Nanobody edits against a bacterial DUF4279 domain-containing protein

The nanobody covers a patch of helices and loops on its target, a bacterial DUF4279 domain-containing protein. This surface mixes greasy isoleucines and a tyrosine ring with acidic and neutral polar side chains.

Target sequence: MINMNSRKTLRSSDYEGCEECRVSLLIYLNEYIHPDEVSNILQLEPTKKNIIGTVVTNSLGRTRKITVAGWFLSSEKYVQSKDIRDHLDWLLRKILPSKNGLIQLQNIQGIQMRIECDWWAISTRGPTLWPEQMKIMADLNLECTFNISFYGSKD

Starting nanobody: QGQLVESGGGLVQPGGSLRLSCADAGSSFPILSIGWYRQAPGKERELVARILLGKYINYADFVKGRFTISRDNAKSTLYLQMNSLKPEDTAMYYCAKVDILSDISLKQYWGQGTRVTVSA

Folding the sequences together gives this model.
Amino acid sequence: MINMNSRKTLRSSDYEGCEECRVSLLIYLNEYIHPDEVSNILQLEPTKKNIIGTVVTNSLGRTRKITVAGWFLSSEKYVQSKDIRDHLDWLLRKILPSKNGLIQLQNIQGIQMRIECDWWAISTRGPTLWPEQMKIMADLNLECTFNISFYGSKD
Amino acid sequence: QGQLVESGGGLVQPGGSLRLSCADAGSSFPILSIGWYRQAPGKERELVARILLGKYINYADFVKGRFTISRDNAKSTLYLQMNSLKPEDTAMYYCAKVDILSDISLKQYWGQGTRVTVSA
């Protein structure tokens, strides 16, 4: 195995091309698992949870009933960096101690689990990840999805 | 045919105690969860207590330490010890489990229920 640490892009809290970013662990549950049970297994509290049967109202006053339970842990409001790697370090540090619980959940039928990187772009430059962060995500068996929103030029 | 049979319900005064039992004579499949639910007349069925993956216990908020769920693995029997019973606890109590049938399939089973009545 070749050690690639010498090729790291340096961290920058004012990362070029990023207006805002955040990283979340997303866990979507089957109909038999309640989000509070995920908290018990992981020994972590979510930043948001979806409970089946809960009625939610959008900004237009329309209602819907939650049909898929979810447990979500987001770096939003905890990390103030425009470098996604700061958000990912925060998340990975919090969830790494729960590796056994994460793997147990992944083995339950109908559970979907991933890391999502939300990126609000003001240029074509995208986020950078370090090899060590990717290795930790691989060790936790977590895929990483990028949800990118373009705000265009700030003219 | 029920794989789960509840017993131990009955009439009790406020402040009293009951111990519910649920005999699991079902298959040898691994159990994802097993627990107690209740349904009062005119209300939706609600969780009381559940054991997930054989070790993670969760109680509904209304339990407030009054009930204790436990399982005797040797007897394949689930218990609910109910103390400090209130009239609001009057309901039909059901045992339910979710079996893991395969790497892609789960199946839920319900007992027929046992009635608990709390009144003077």
């Amino acid at each position: 195995m070749i050690n690639m640490n010498s090729r790291k892009t340096l961290r920058s809290s004012d990362y070029e091309g990023c207006e805002e970013c955040r990283v979340s662990l997303l866990i979507y549950l089957n109909e038999y698992i309640h989000p509070d049970e995920v908290s018990n297994i992981l020994q972590l509290e979510p930043t948001k949870k979806n409970i089946i049967g809960t009625v939610v109202t959008n900004s237009l006053g329309r209602t819907r009933k939650i049909t898929v339970a979810g447990w979500f842990l987001s770096s939003e409001k905890y990390v103030q960096s425009k470098d996604i790697r700061d958000h990912l370090d925060w998340l990975l540090r919090k969830i790494l101690p729960s590796k056994n619980g994460l793997i147990q959940l992944q083995n339950i039928q109908g559970i979907q689990m991933r890391i999502e990187c939300d990126w609000w772009a003001i240029s074509t430059r995208g986020p950078t990840l370090w090899p060590e962060q990717m290795k930790i995500m691989a060790d936790l068996n977590l895929e990483c999805t990028f949800n990118i929103s373009f705000y265009g030029s700030k003219d | 045919q029920g794989q789960l049979v509840e017993s131990g319900g009955g009439l009790v005064q406020p402040g009293g105690s009951l111990r519910l039992s649920c005999a699991d004579a079902g298959s040898s499949f691994p159990i994802l969860s097993i627990g107690w639910y209740r349904q009062a007349p005119g209300k939706e069925r609600e969780l009381v207590a559940r054991i997930l993956l054989g070790k993670y216990i969760n109680y509904a908020d209304f339990v407030k330490g009054r009930f204790t769920i436990s399982r005797d693995n040797a007897k394949s029997t689930l218990y609910l010890q109910m103390n400090s019973l209130k009239p609001e606890d009057t309901a039909m109590y059901y045992c339910a489990k979710v079996d893991i049938l395969s790497d892609i399939s789960l199946k839920q089973y319900w007992g027929q229920g046992t009635r608990v009545t709390v009144s003077a």

The target's helices contribute D36, E37, N40, I41 and Q104, and its loops contribute N30, Y32, I33, H34, I108 and Q109. Numbering runs sequentially along each chain, without an antibody scheme. All structures and outcomes here are computed rather than measured, so experiments could tell a different story. Each mutant edits the working design, meaning the best nanobody so far.

1. Nanobody L32, in CDR1, rests against target I33 and I108. What follows from L to V at position 32? Prediction: Affinity is much lower, and the starting nanobody remains the working design. The mutant has no reliable bound position. Valine is hydrophobic too, but shorter, so it probably cannot reach as far toward the isoleucines.

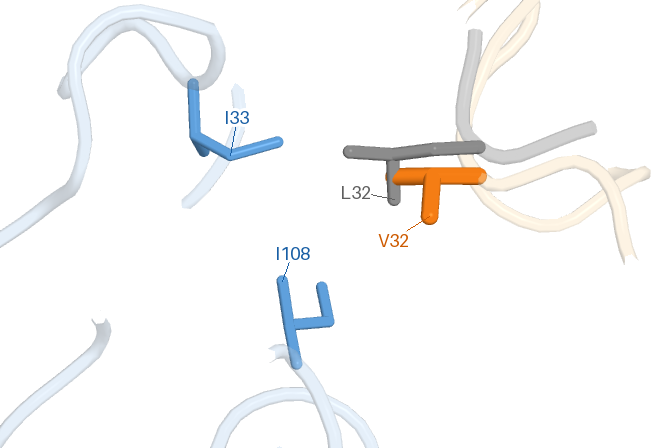
L to V at position 32, with the old side chain gray, the new one orange, and target I33 and I108 blue. The close-ups each come from a single predicted structure, whose polar contacts are dashed; the description keeps to bonds found in a majority of the models.

2. Nanobody Y56 lies against target N40 and I41 and hydrogen-bonds to Q104, while nanobody S102 makes a backbone hydrogen bond with target Q109. What happens with Y to K at position 56 and S to I at position 102? Prediction: The pair is expected to weaken binding greatly and is dropped. No dependable complex emerges. Losing the ring's broad face is a plausible cause, but either edit could be responsible.

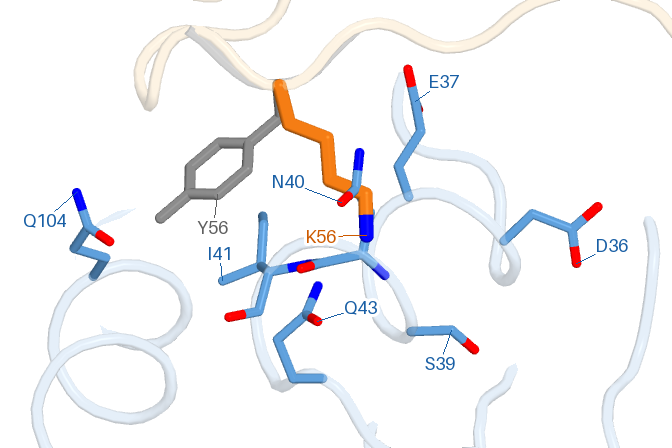
Y to K at position 56, laid onto the earlier pose, with target residues including N40, I41 and Q104.

3. Nanobody N58 touches target E37, and nanobody Q108 touches target Y32. How does a mutant with N to Q at position 58 and Q to R at position 108 fare? Prediction: It is much worse, so neither edit stays. Its placement on the target is uncertain, leaving no contacts to show which longer side chain causes the trouble.

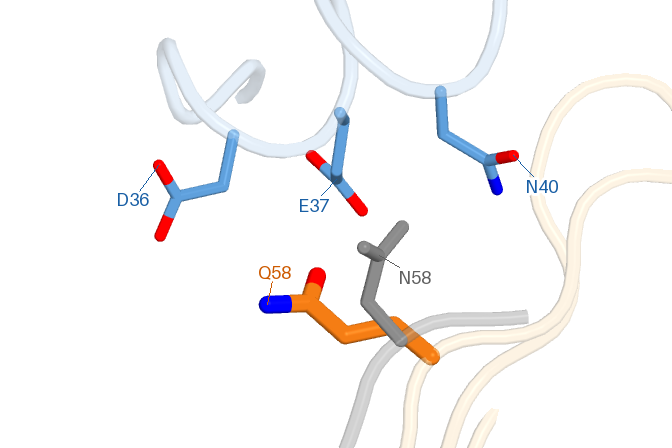
N to Q at position 58, beside target D36, E37 and N40.

4. What does Y to L at position 56 do alone, replacing the tyrosine that meets target N40, I41 and Q104? Prediction: The edit is very harmful, and tyrosine stays. The mutant finds no convincing seat on the target. Hydrophobicity alone seems insufficient here, since leucine offers neither a flat ring nor a hydroxyl.

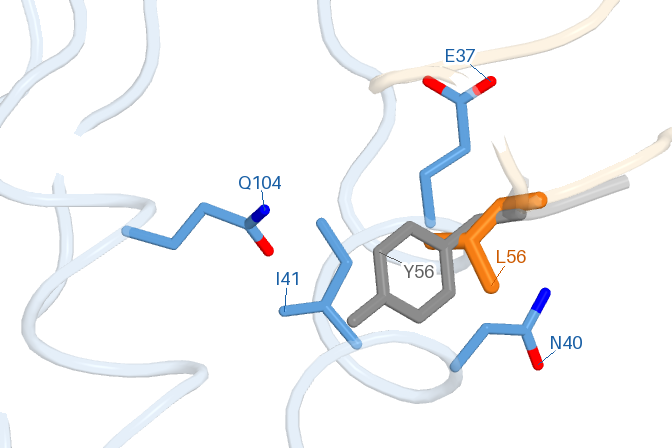
Y to L at position 56, with target E37, N40, I41 and Q104.

5. Nanobody N58 sits in CDR2 against target E37. What comes of N to R at position 58? Prediction: Affinity is much higher, and this mutant becomes the working design. R58 contacts target H34 as well as E37, although the backbone hydrogen bond between nanobody I57 and target N40 disappears. The longer side chain probably helps by covering more surface, and its positive charge may suit the acidic surroundings.

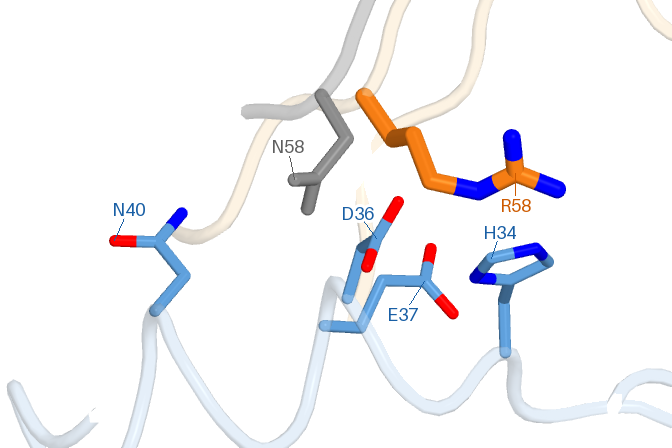
N to R at position 58, with target H34, D36, E37 and N40.

6. Nanobody R58 now spans target H34 and E37, whereas D99 in CDR3 has no lasting contact with the target. What is the effect of R to L at position 58 with D to V at position 99? Prediction: The pair is expected to strengthen binding, and both edits are carried forward. L58 keeps the same partners, and V99 gains none. Position 58 apparently needs no positive charge, but the contacts do not explain the gain or assign it to either edit.

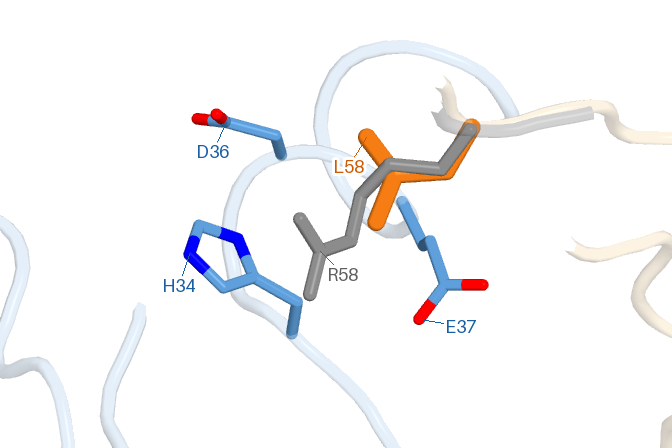
R to L at position 58, near target H34, D36 and E37.

7. Nanobody L58 leans on target H34 and E37, and nanobody V98 on target Y32. What about L to D at position 58 with V to L at position 98? Prediction: Computed affinity falls sharply, and the working design stands. No trustworthy pose is found. Aspartate may be repelled by target D36 and E37, or the larger leucine may crowd target Y32.

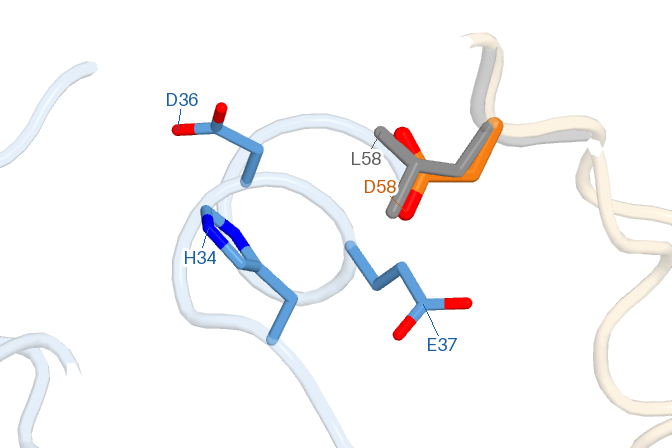
L to D at position 58, laid onto the earlier pose, with target H34, D36 and E37.

8. Nanobody L58 contacts target H34 and E37, while I104 in CDR3 only grazes target Q109. How do L to R at position 58 and I to G at position 104 compare with the working design? Prediction: Affinity is about the same, and the edits are not adopted. R58 keeps both partners and adds a hydrogen bond to H34, while G104 still grazes Q109. Arginine and leucine may serve similarly here, though the two edits could also offset each other.

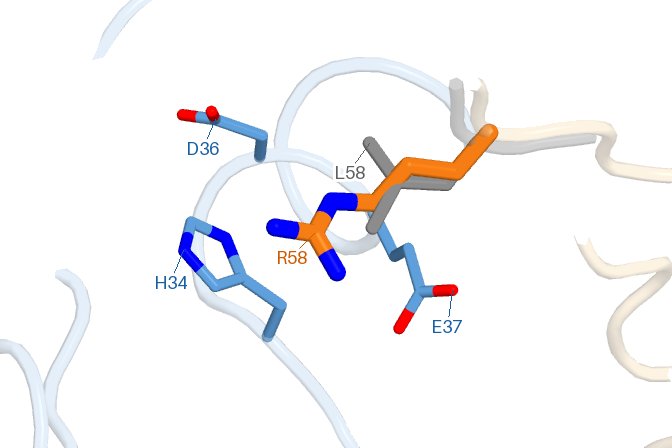
L to R at position 58, alongside target H34, D36 and E37.

9. Nanobody Y56 meets target N40, I41 and Q104, and nanobody Q108 meets target Y32. What results from Y to N at position 56 with Q to I at position 108? Prediction: The combination is very harmful and is set aside. The new isoleucine still lies against target Y32, but N56 hardly reaches N40 and I41. That suggests the missing ring is the larger problem, in line with mutant 4.

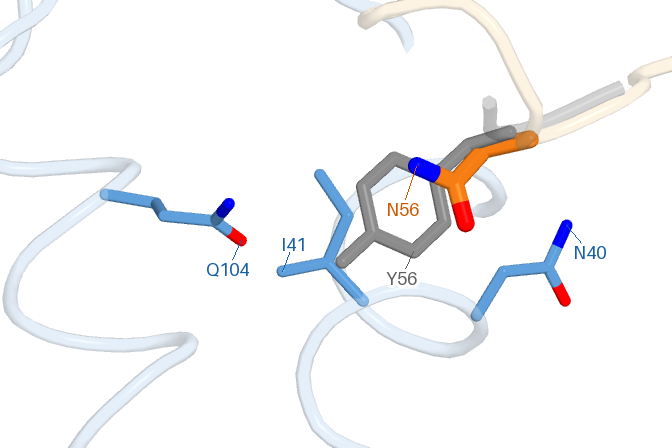
Y to N at position 56, with target N40, I41 and Q104.

10. In the working design, L32 contacts target I108, and nanobody D103 brushes target Q109. What happens with L to V at position 32 plus D to T at position 103? Prediction: Modelled binding is far weaker, so neither edit is kept. V32 merely skims target I33, T103 still brushes Q109, and nanobody L53 picks up contact with target I108. As in mutant 1, valine's short reach is the likely cost.

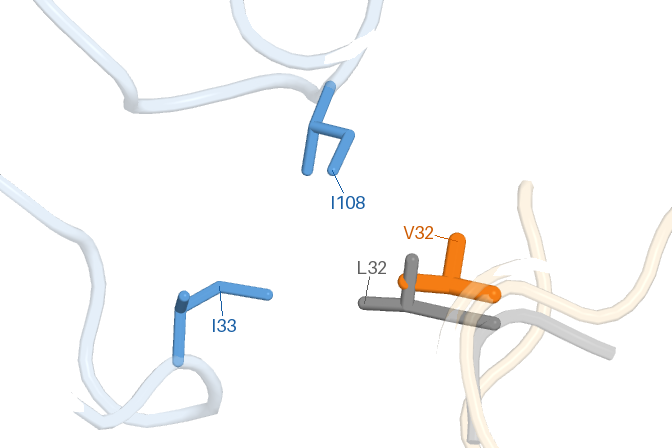
L to V at position 32, shown with target I33 and I108.

11. Nanobody R50, in CDR2, hydrogen-bonds to the backbone of target Y32 and forms a salt bridge with target E37. What does R to K at position 50 do? Prediction: The edit is harmless but brings no clear gain, so arginine stays. K50 preserves both interactions and also rests against E37. A long, positively charged hydrogen-bond donor of either kind appears to fit.

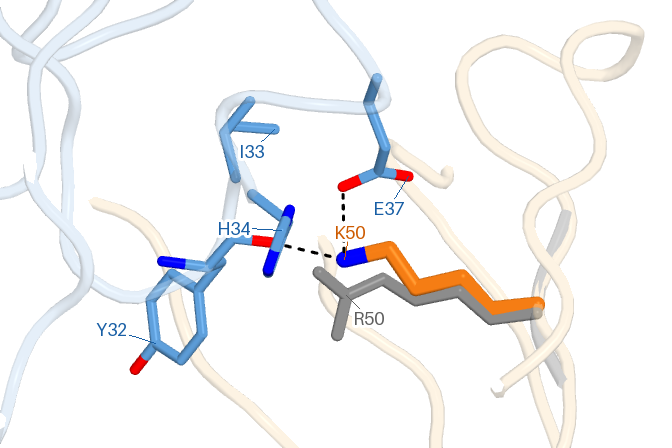
R to K at position 50, with target Y32, I33, H34 and E37.

12. Nanobody L53, in CDR2, lies against target Q104, and I100 in CDR3 makes glancing contact with target Q109. How do L to S at position 53 and I to S at position 100 turn out? Prediction: Together they are expected to weaken binding severely, and both are discarded. The bound arrangement becomes uncertain. Two small polar residues remove hydrophobic surface, which may cost packing at position 53 or unsettle CDR3.

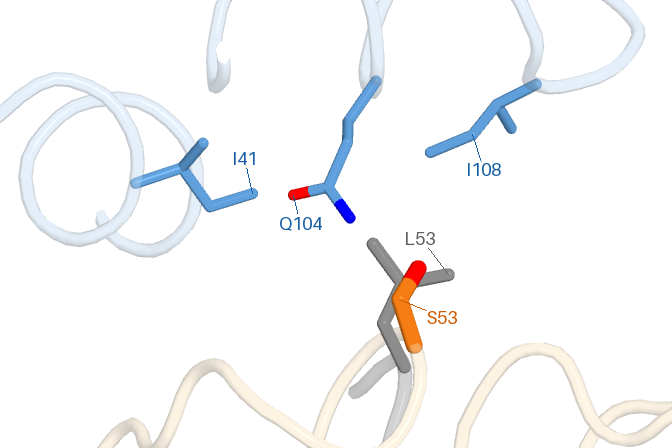
L to S at position 53, near target I41, Q104 and I108.

13. Nanobody L52, in CDR2, sits against target E37. What follows from L to Y at position 52? Prediction: Affinity is far lower, and leucine is retained. The nanobody docks differently, with Y52 contacting target Y32 and H34 and hydrogen-bonding to the backbone of target E31. The ring is probably too bulky for the original fit, and its new contacts do not appear to compensate.

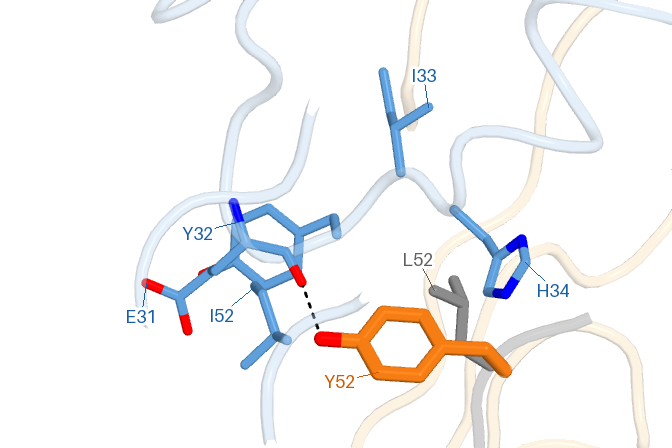
L to Y at position 52, with the old nanobody laid onto the new pose and target residues including E31, Y32 and H34.

14. In CDR3, S102 makes a backbone hydrogen bond with target Q109, which nanobody I104 only brushes. What comes of S to T at position 102 with I to G at position 104? Prediction: The pair is helpful, and both edits enter the working design. T102 has no persistent target contact, G104 still brushes Q109, and nanobody Y56 loses its hydrogen bond to target Q104. These contacts do not account for the gain, though a change in loop shape might.

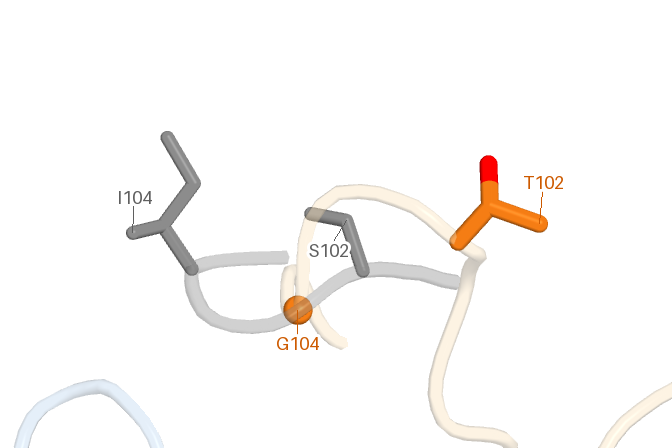
S to T at position 102 and I to G at position 104, with the old nanobody laid onto the new pose.

15. Nanobody L106, in CDR3, rests on target Y32. What is the effect of L to I at position 106? Prediction: Affinity is lower, so leucine stays. I106 touches target Q109 as well as Y32, so the contacts alone do not explain the loss. Branching closer to the backbone may give a poorer fit against the tyrosine.

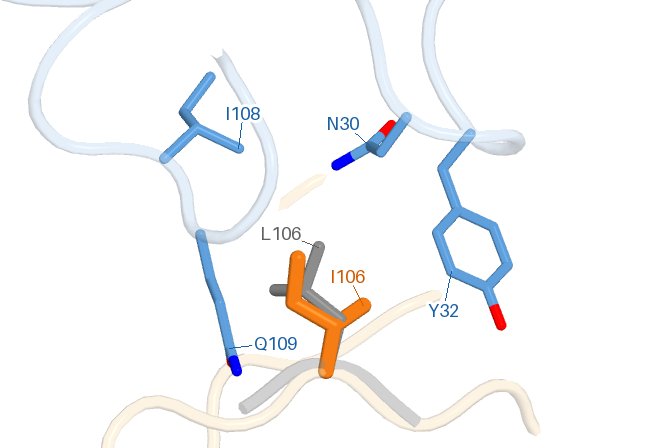
L to I at position 106, with target N30, Y32, I108 and Q109.

The best design overall is mutant 14, with a confidently modelled interface and much higher predicted affinity than the start. It carries N to L at position 58, D to V at position 99, S to T at position 102 and I to G at position 104.

Final nanobody: QGQLVESGGGLVQPGGSLRLSCADAGSSFPILSIGWYRQAPGKERELVARILLGKYILYADFVKGRFTISRDNAKSTLYLQMNSLKPEDTAMYYCAKVVILTDGSLKQYWGQGTRVTVSA

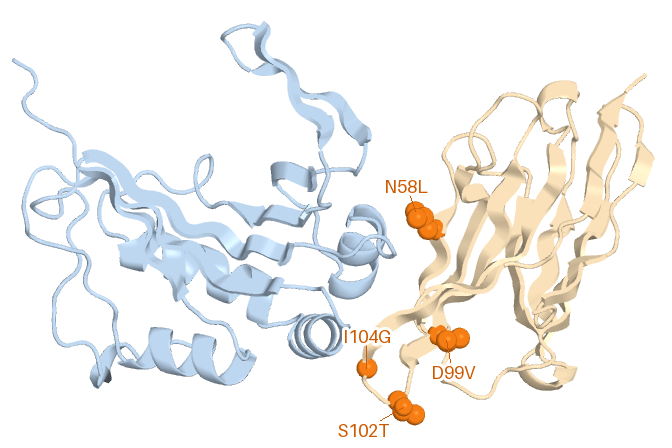
The whole final complex, with the target pale blue, the nanobody pale orange and side chains that differ from the start as orange spheres.

For this target, the predictions favor close, largely hydrophobic packing around a salt bridge. CDR2 carries much of the interface. It calls for R or K at position 50 to engage target E37 and the Y32 backbone, leucine at 52 against target I33 and E37, and tyrosine at 56 over target N40 and I41. Position 58 does well with L or R, which reach both target H34 and E37. In CDR1, leucine at 32 supplies the reach to target I108.

In CDR3, V98, L106 and Q108 gather around target Y32, with leucine favored over isoleucine at 106, and S105 makes a backbone hydrogen bond with target Q109. The case for keeping nanobody V98 and Q108, and L53 against target Q104, rests on paired edits, as does the case for adopting V99, T102 and G104.

The predictions argue against shortening nanobody position 32, giving up the ring at 56, putting a bulky tyrosine at 52 and, less certainly, placing a negative charge at 58 beside the target's acidic helix.